The target is the ribonuclease E inhibitor RraB from Alphaproteobacteria, possibly a single domain of it: MPVFEQHGKYRLERDGFILKLDASGQVNDETILAYTQEVLDAVQEFGGEPFAIYSRYDGQVLLTHEAESRLRDNIAERVAAGMCAAALNLNNSDYRLIVAAQIGGLYEEMGVPWREFEKYEDAKSWLEAHIADARQRASG

The starting design is an 82-residue minibinder: MTIELLMEAGKDEDGNRYVTIYLDVDGDEPDLEADLDAEFTEDSTDEEIDETLDKAFSKFGSLFSEKFMEALKEQAKELLRQ

Predicted complex (target, then binder):
């Protein structure tokens, strides 16, 4: 049986001050709880410096209102820790409009600059510009 | 809790558009499930499509945000436009 496991899979990877999330399969409430805790742990390594996140979601992302609420709180903690921008890659999402509404909608609610990108290298350039801007504001 | 959404769309032999949507939530609370097979002509309006989808899926509104429910309908309509 090819596995869309009943739980989604995720991986975190750091590229400078960009935290890359790759999530696949059926990303539901349990998967969100797991990776968002790992994100909060990982951003501690940025030491309060501005950082950004690049999130790739392959497969299904389907969140209840309760999971959305928990993710909202998690994003607020990321912002307090220095998150200044977010990029989404939804090229292989089964239901791109749903993911954009749920996750992009949370970034929009919280005033986090966000965009969809097809390629990481384009997202990286955009995210690094935001990180640089945030550093200048902190210096000035 | 396990959430499954399957959407497919296409055209039938007469050129009418169809969409098949299955949404299932299986967890500790009462399980909710809906299975829709619907056909639309080229003349069907977005309002008619929305009404059909609401009849089938509005019961999920207590589990999902309004934003999710609106996006579900928009995703289905995007598939119908292919």
């Amino acid at each position: 049986m090819p596995v869309f496991e009943q739980h989604g899979k995720y991986r975190l990877e750091r590229d400078g001050f960009i935290l890359k999330l790759d999530a696949s399969g059926q990303v539901n409430d349990e998967t969100i709880l797991a990776y968002t805790q790992e994100v909060l742990d990982a951003v501690q390594e940025f030491g309060g410096e501005p950082f950004a996140i690049y999130s790739r979601y392959d497969g299904q992302v389907l969140l209840t209102h309760e999971a959305e609420s928990r993710l909202r709180d998690n994003i607020a903690e990321r912002v307090a820790a220095g998150m200044c921008a977010a990029a989404l890659n939804l090229n292989n999402s089964d239901y791109r409009l749903i993911v954009a509404a749920q996750i992009g909608g949370l970034y929009e609610e919280m005033g986090v600059p966000w965009r969809e990108f097809e390629k990481y290298e384009d997202a990286k350039s955009w995210l690094e510009a935001h990180i640089a801007d945030a550093r200048q504001r902190a210096s000035g | 809790m396990t959430i499954e959404l399957l959407m497919e769309a296409g055209k039938d032999e007469d050129g009418n558009r169809y969409v098949t949507i299955y949404l299932d939530v299986d967890g500790d609370e009462p399980d909710l499930e809906a299975d829709l097979d619907a056909e639309f002509t080229e003349d069907s309006t977005d309002e008619e499509i929305d009404e059909t989808l609401d009849k089938a899926f509005s019961k999920f509104g207590s589990l999902f945000s309004e934003k999710f429910m609106e996006a579900l309908k928009e995703q289905a309509k995007e598939l119908l436009r292919q």

The site combines target loops (including Q26, Q60, L62 to T64 and Y95) with helices bearing H65, E68 and residues from R96 to E109. In the starting design, the binder's first strand lies along target Q60, L62 and Y95, a binder loop meets target L63 to E68, and the binder's second helix rests against the R96 to E109 stretch. All structures and outcomes here are model predictions, and none has been checked by experiment. Each design makes one substitution in the current lead, initially the starting design, and is compared with it.

## Design 1: M1S

M1S, at the binder's N-terminus, is predicted to be strongly deleterious. The methionine only grazes target N28, D29 and T64, yet with serine the binder cannot be placed reliably on the target. Such light contacts do not explain so large an effect.

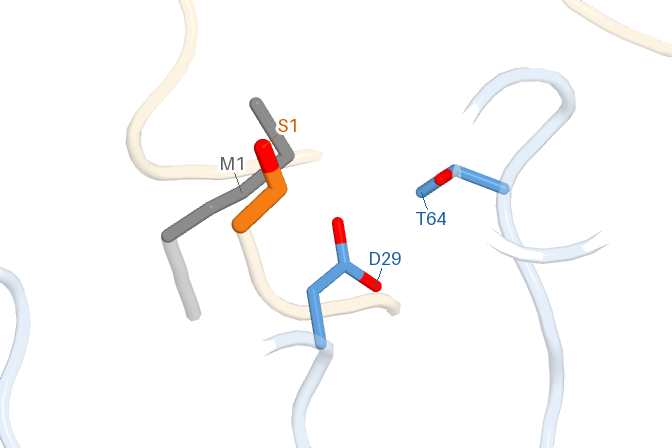
M1S beside target D29 and T64, with the old side chain in gray, the new one in orange and target residues in blue. These views use one predicted model apiece and draw its polar contacts as dashes; some don't hold up in repeat predictions, and the text doesn't count them.

## Design 2: F64T

In the binder loop before the second helix, F64T is predicted to be strongly deleterious. The phenylalanine rests against target L63 and T64, while the threonine variant has no dependable bound position. A small, polar side chain probably cannot replace the ring's hydrophobic bulk, which may also support the loop.

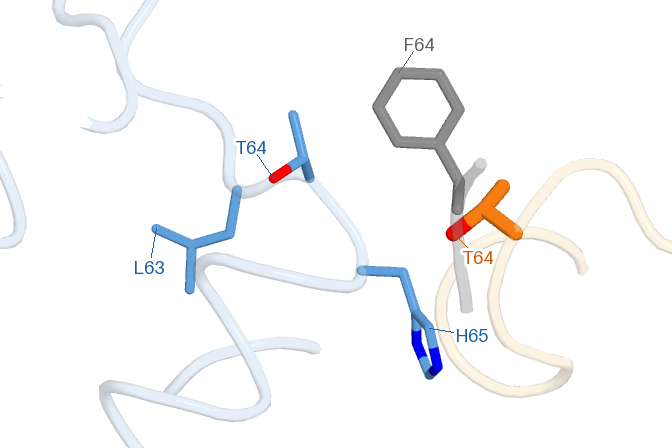
F64T with target L63, T64 and H65.

## Design 3: M7I

The first-strand substitution M7I is predicted to be strongly deleterious. Isoleucine still touches target Y95, but the backbone hydrogen bond to that residue disappears, as do the bonds from binder Q75 to the backbone of target R96 and L97. Replacing a flexible side chain with a β-branched one may disturb the fit around Y95.

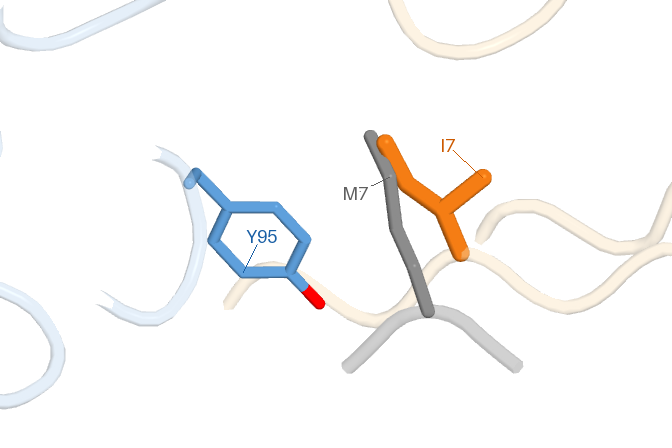
M7I next to target Y95.

## Design 4: L5H

A strongly deleterious effect is predicted for L5H, on the same strand. Leucine lies against target L62 and Y95 while its backbone hydrogen-bonds to target Q60 and Y95. Histidine touches all of these residues but loses the bonds, suggesting that a polar ring fits this hydrophobic spot poorly and displaces the strand.

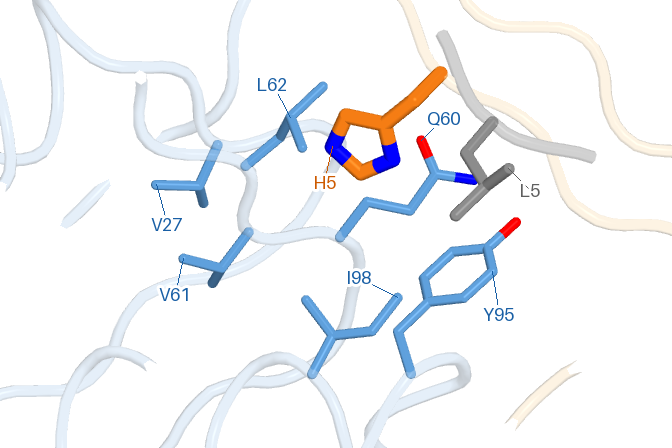
L5H among target V27, Q60, V61, L62, Y95 and I98.

## Design 5: E4Q

E4Q, which removes a negative charge from the first strand, is predicted to be deleterious. Both side chains only brush target Q26 and Q60. Binder I3 gains a backbone hydrogen bond to target Q26, while binder F68 loses contact with target L62. These mixed changes offer no clear explanation.

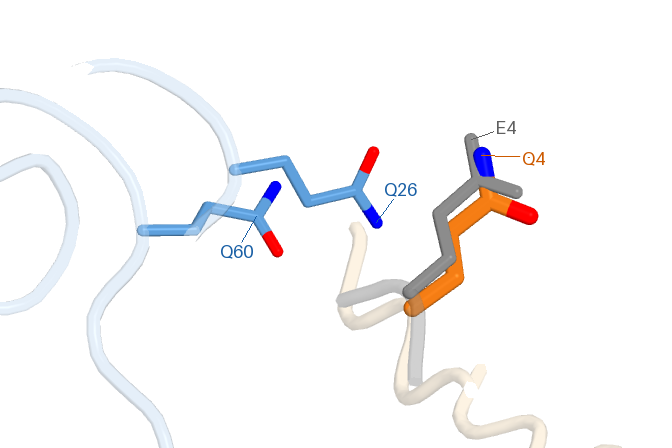
E4Q near target Q26 and Q60.

## Design 6: A71G

In the binder's second helix, A71G is predicted to be beneficial. The alanine methyl group sits against target I98, whereas glycine only skims target L97, I98 and A101. One turn away, binder K67 gains contacts with target E68, Q102 and G105. Glycine usually destabilizes helices, but here removing the methyl may let the helix settle more favorably against the target. This design becomes the current lead.

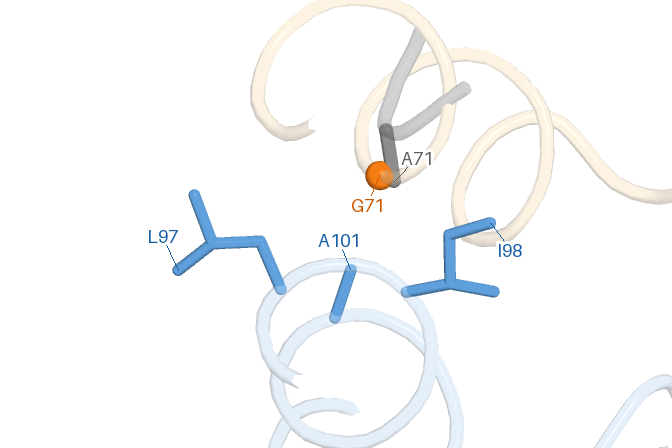
A71G facing target L97, I98 and A101.

## Design 7: M7K

M7K is predicted to be deleterious. Lysine stays against target Y95 and hydrogen-bonds to the backbone of target D94. Position 7 loses its backbone bond to Y95, although neighboring binder L6 acquires one, and binder F64 parts from target L63 and T64. As with isoleucine, the result suggests that touching Y95 is insufficient if the strand's hydrogen bonding is altered.

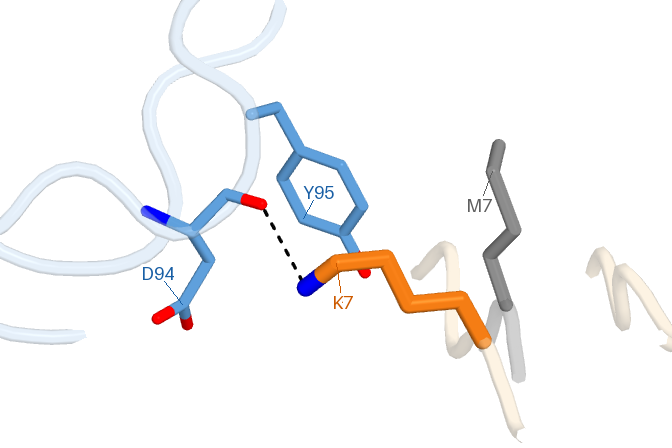
M7K with target D94 and Y95.

## Design 8: Q75R

The prediction for Q75R, in the second helix, is strongly deleterious. Glutamine contacts target Y95 and L97 and hydrogen-bonds to the backbone of target R96 and L97. Arginine retains only the L97 contact, and backbone bonds from binder L5 to target Q60 and from binder M7 to target Y95 are also lost. The longer, charged side chain probably cannot reproduce the amide's geometry.

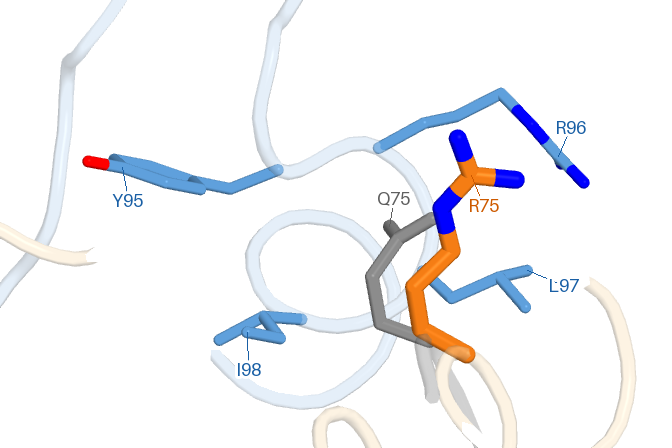
Q75R beside target Y95, R96, L97 and I98.

## Design 9: E4N

E4N is predicted to be beneficial. The glutamate has no persistent partner in the current lead, whereas asparagine hydrogen-bonds to target Q26 and touches target F4. Nearby, binder M1 forms a main-chain hydrogen bond with target D29, T2 meets target Q26, and I3 meets target L63, although binder F64 loses its contacts with target L63 and T64.

Glutamine also removes the charge without helping, so the shorter reach of asparagine is the likelier advantage. E4N joins A71G in the current lead.

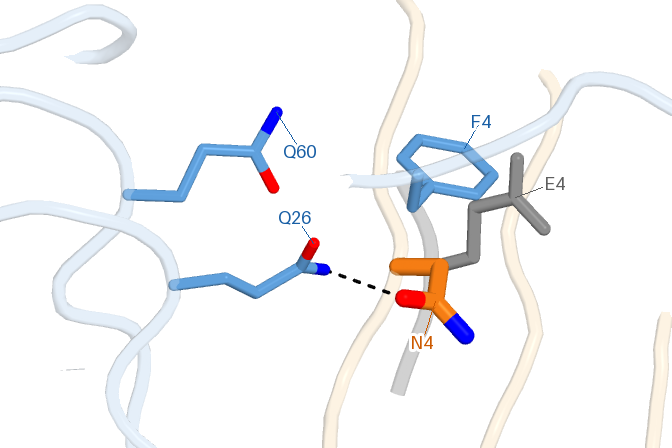
E4N with target F4, Q26 and Q60.

## Design 10: K67R

Near the start of the second helix, K67R is predicted to be deleterious. Lysine lies along target E68, Q102, G105 and L106 and forms a salt bridge with target E109. Arginine keeps that bridge, adds one to target E68 and touches target A101, but leaves L106. Both sit near the positive target R72. The broader guanidinium group may fit less well, a cost that the extra ion pair apparently does not offset.

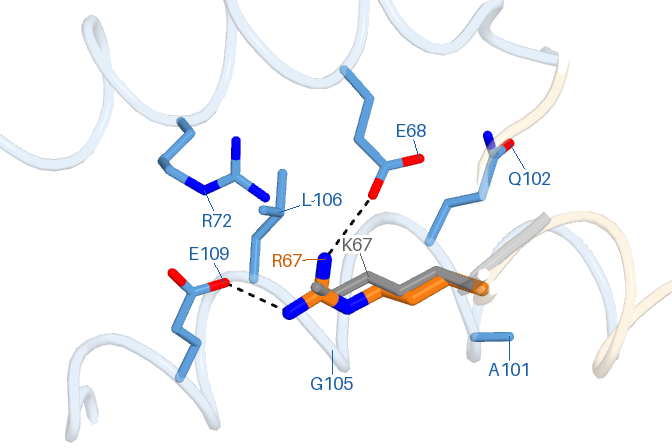
K67R among target E68, R72, A101, Q102, G105, L106 and E109.

## Design 11: L72F

A beneficial effect is predicted for L72F, in the second helix. Both leucine and phenylalanine contact target I98. With the ring present, binder Q75 also reaches I98, and binder L63 touches target T64. The larger hydrophobic side chain plausibly fills the space around I98 more completely. The current lead now carries E4N, A71G and L72F.

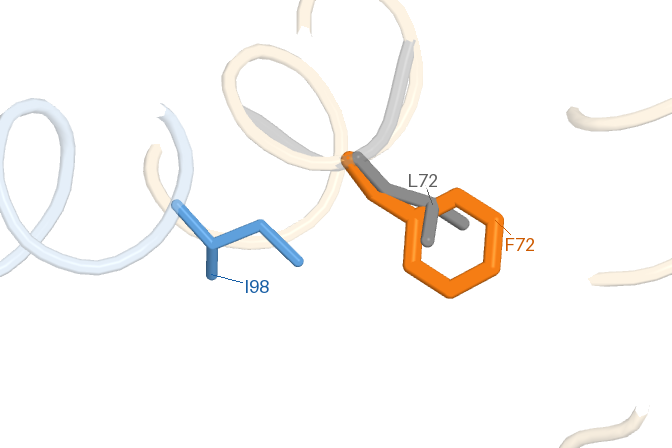
L72F against target I98.

## Design 12: F64P

F64P is predicted to be strongly deleterious. In the current lead, this loop phenylalanine makes only glancing contact with target H65, and proline has no lasting target contact. Adjacent binder L63 loses its main-chain hydrogen bond with target H65 and its contact with target T64. Losing the ring while restricting the backbone probably reshapes the loop.

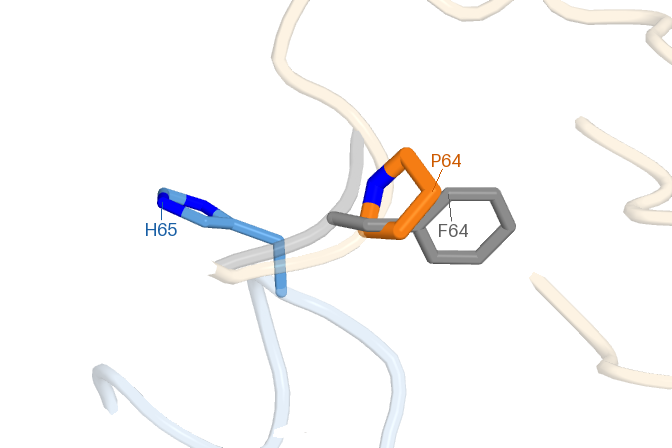
F64P near target H65.

## Design 13: N4R

Back on the first strand, N4R is predicted to be deleterious. Arginine touches target F4 but gives up the hydrogen bond that asparagine makes to target Q26. Together with the glutamate and glutamine results, this suggests that a short amide suits Q26 better than longer side chains do, whatever their charge.

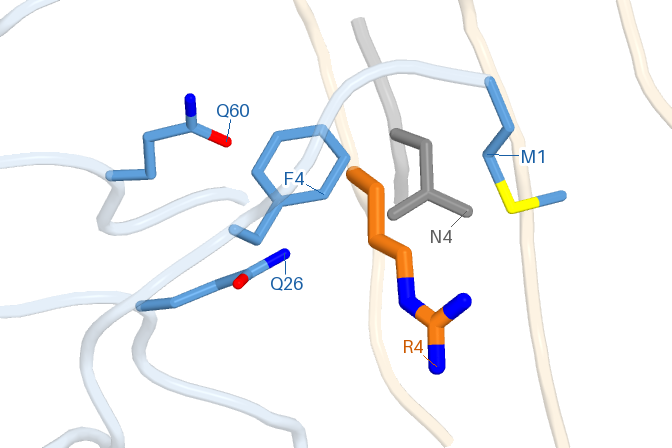
N4R with target M1, F4, Q26 and Q60.

## Design 14: E78M

E78M, late in the second helix, is predicted to be neutral. Methionine preserves the contact with target L97 but cannot form the glutamate's salt bridge with target R96. That bridge may contribute little, or hydrophobic contact with L97 may compensate for it. The current lead keeps E78.

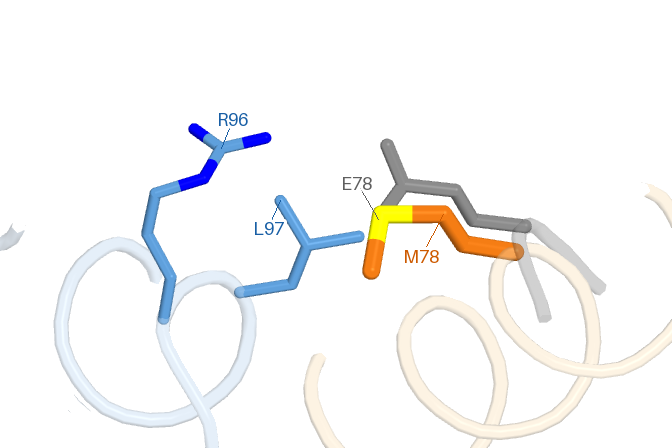
E78M beside target R96 and L97.

## Design 15: Q75W

For Q75W, the predicted effect is strongly deleterious. Tryptophan touches target Y95, L97 and I98, as glutamine does, but lacks the hydrogen bonds to the backbone of target R96 and L97. Binder M1 also loses its bond with target D29, and binder T2 leaves target Q26 and N28. The bulky ring may shift the binder as well as leaving target backbone groups unpaired.

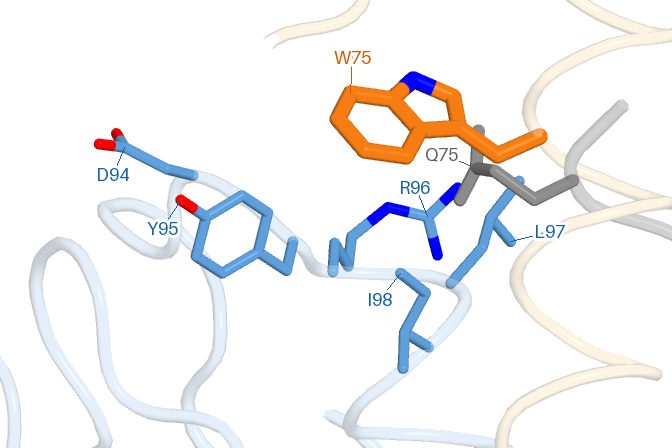
Q75W with target D94, Y95, R96, L97 and I98.

## Design 16: Q75Y

Q75Y is predicted to be strongly deleterious. Tyrosine contacts target Y95 and L97 and hydrogen-bonds to the backbone of target D94, but loses target I98 and the bonds to target R96 and L97. Arginine, tryptophan and tyrosine all forfeit those bonds, which points to the size and hydrogen-bonding pattern of glutamine as the important features.

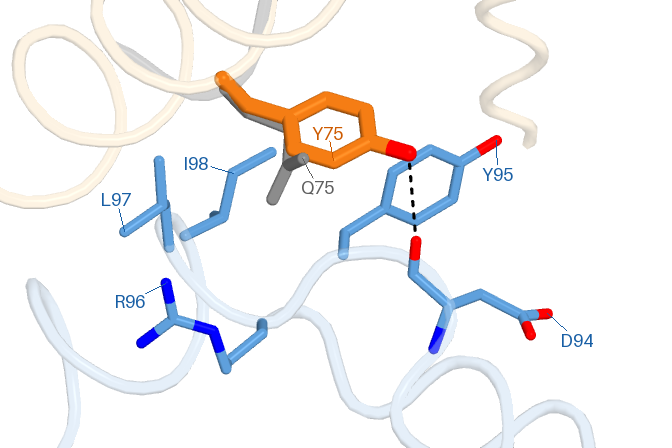
Q75Y with target D94, Y95, R96, L97 and I98.

## Design 17: F64K

The loop substitution F64K is predicted to be deleterious. Lysine, like phenylalanine, scarcely reaches target H65. However, the main-chain hydrogen bond with H65 moves from binder L63 to binder S62, and binder S65 loses contact with that histidine. Since threonine and proline also fare poorly, F64 may matter chiefly by holding the loop in shape.

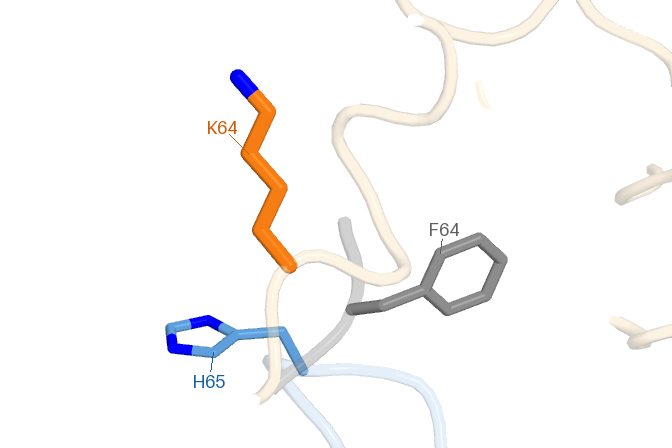
F64K near target H65.

## Design 18: S65Q

S65Q, just before the second helix, is predicted to be strongly deleterious. Serine lies against target H65 and hydrogen-bonds to target E68. With glutamine, no reliable binding arrangement emerges, so its contacts cannot be assessed. The longer side chain may be too large for a position where a small hydroxyl already reaches its partner.

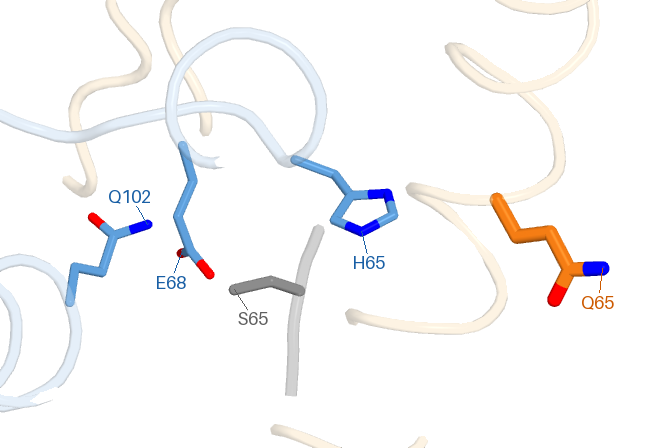
S65Q, overlaid on the earlier design's pose, with target H65, E68 and Q102.

## The final design and what the target favors

The best design overall combines E4N, A71G and L72F, is predicted to be far better than the starting design, and has a confidently modelled interface: MTINLLMEAGKDEDGNRYVTIYLDVDGDEPDLEADLDAEFTEDSTDEEIDETLDKAFSKFGSLFSEKFMEGFKEQAKELLRQ

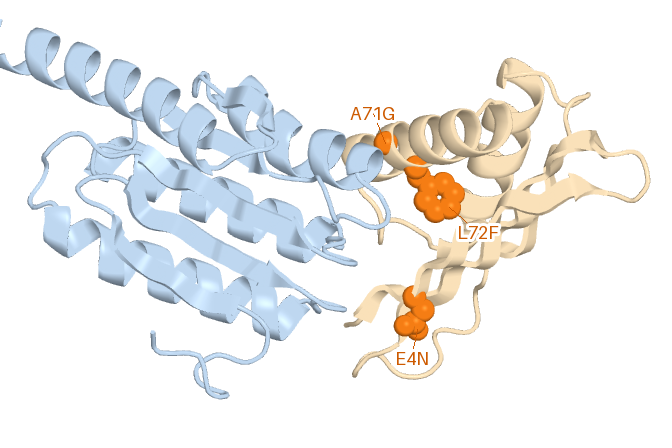
The final complex, with the target in pale blue, the binder in pale orange and the side chains that differ from the start as orange spheres.

On the binder's first strand, the predictions favor backbone hydrogen bonds to target Q26, Q60 and Y95, with hydrophobic I3, L5 and M7 covering the surface around target L62 and Y95. A short amide at position 4 suits target Q26, and methionine is preferred to serine at position 1.

In the binder loop, they favor the main-chain bond from L63 to target H65, phenylalanine at position 64 despite its slight direct contact, and a small serine at position 65 to pair with target E68.

On the second helix, the preferred arrangement has K67 reaching target E109, glycine at position 71, aromatic F68 and F72 against target I98, and Q75 bonded to the backbone of target R96 and L97. Position 78 accepts either glutamate or methionine.

The changes to avoid, according to the predictions, are histidine at position 5, branching or charge at position 7, longer side chains at positions 4, 65 and 67, loss of the ring at position 64, and bulky replacements for Q75. At this site, a new contact or salt bridge seldom appears to make up for disturbing the hydrogen bonds to the target's backbone.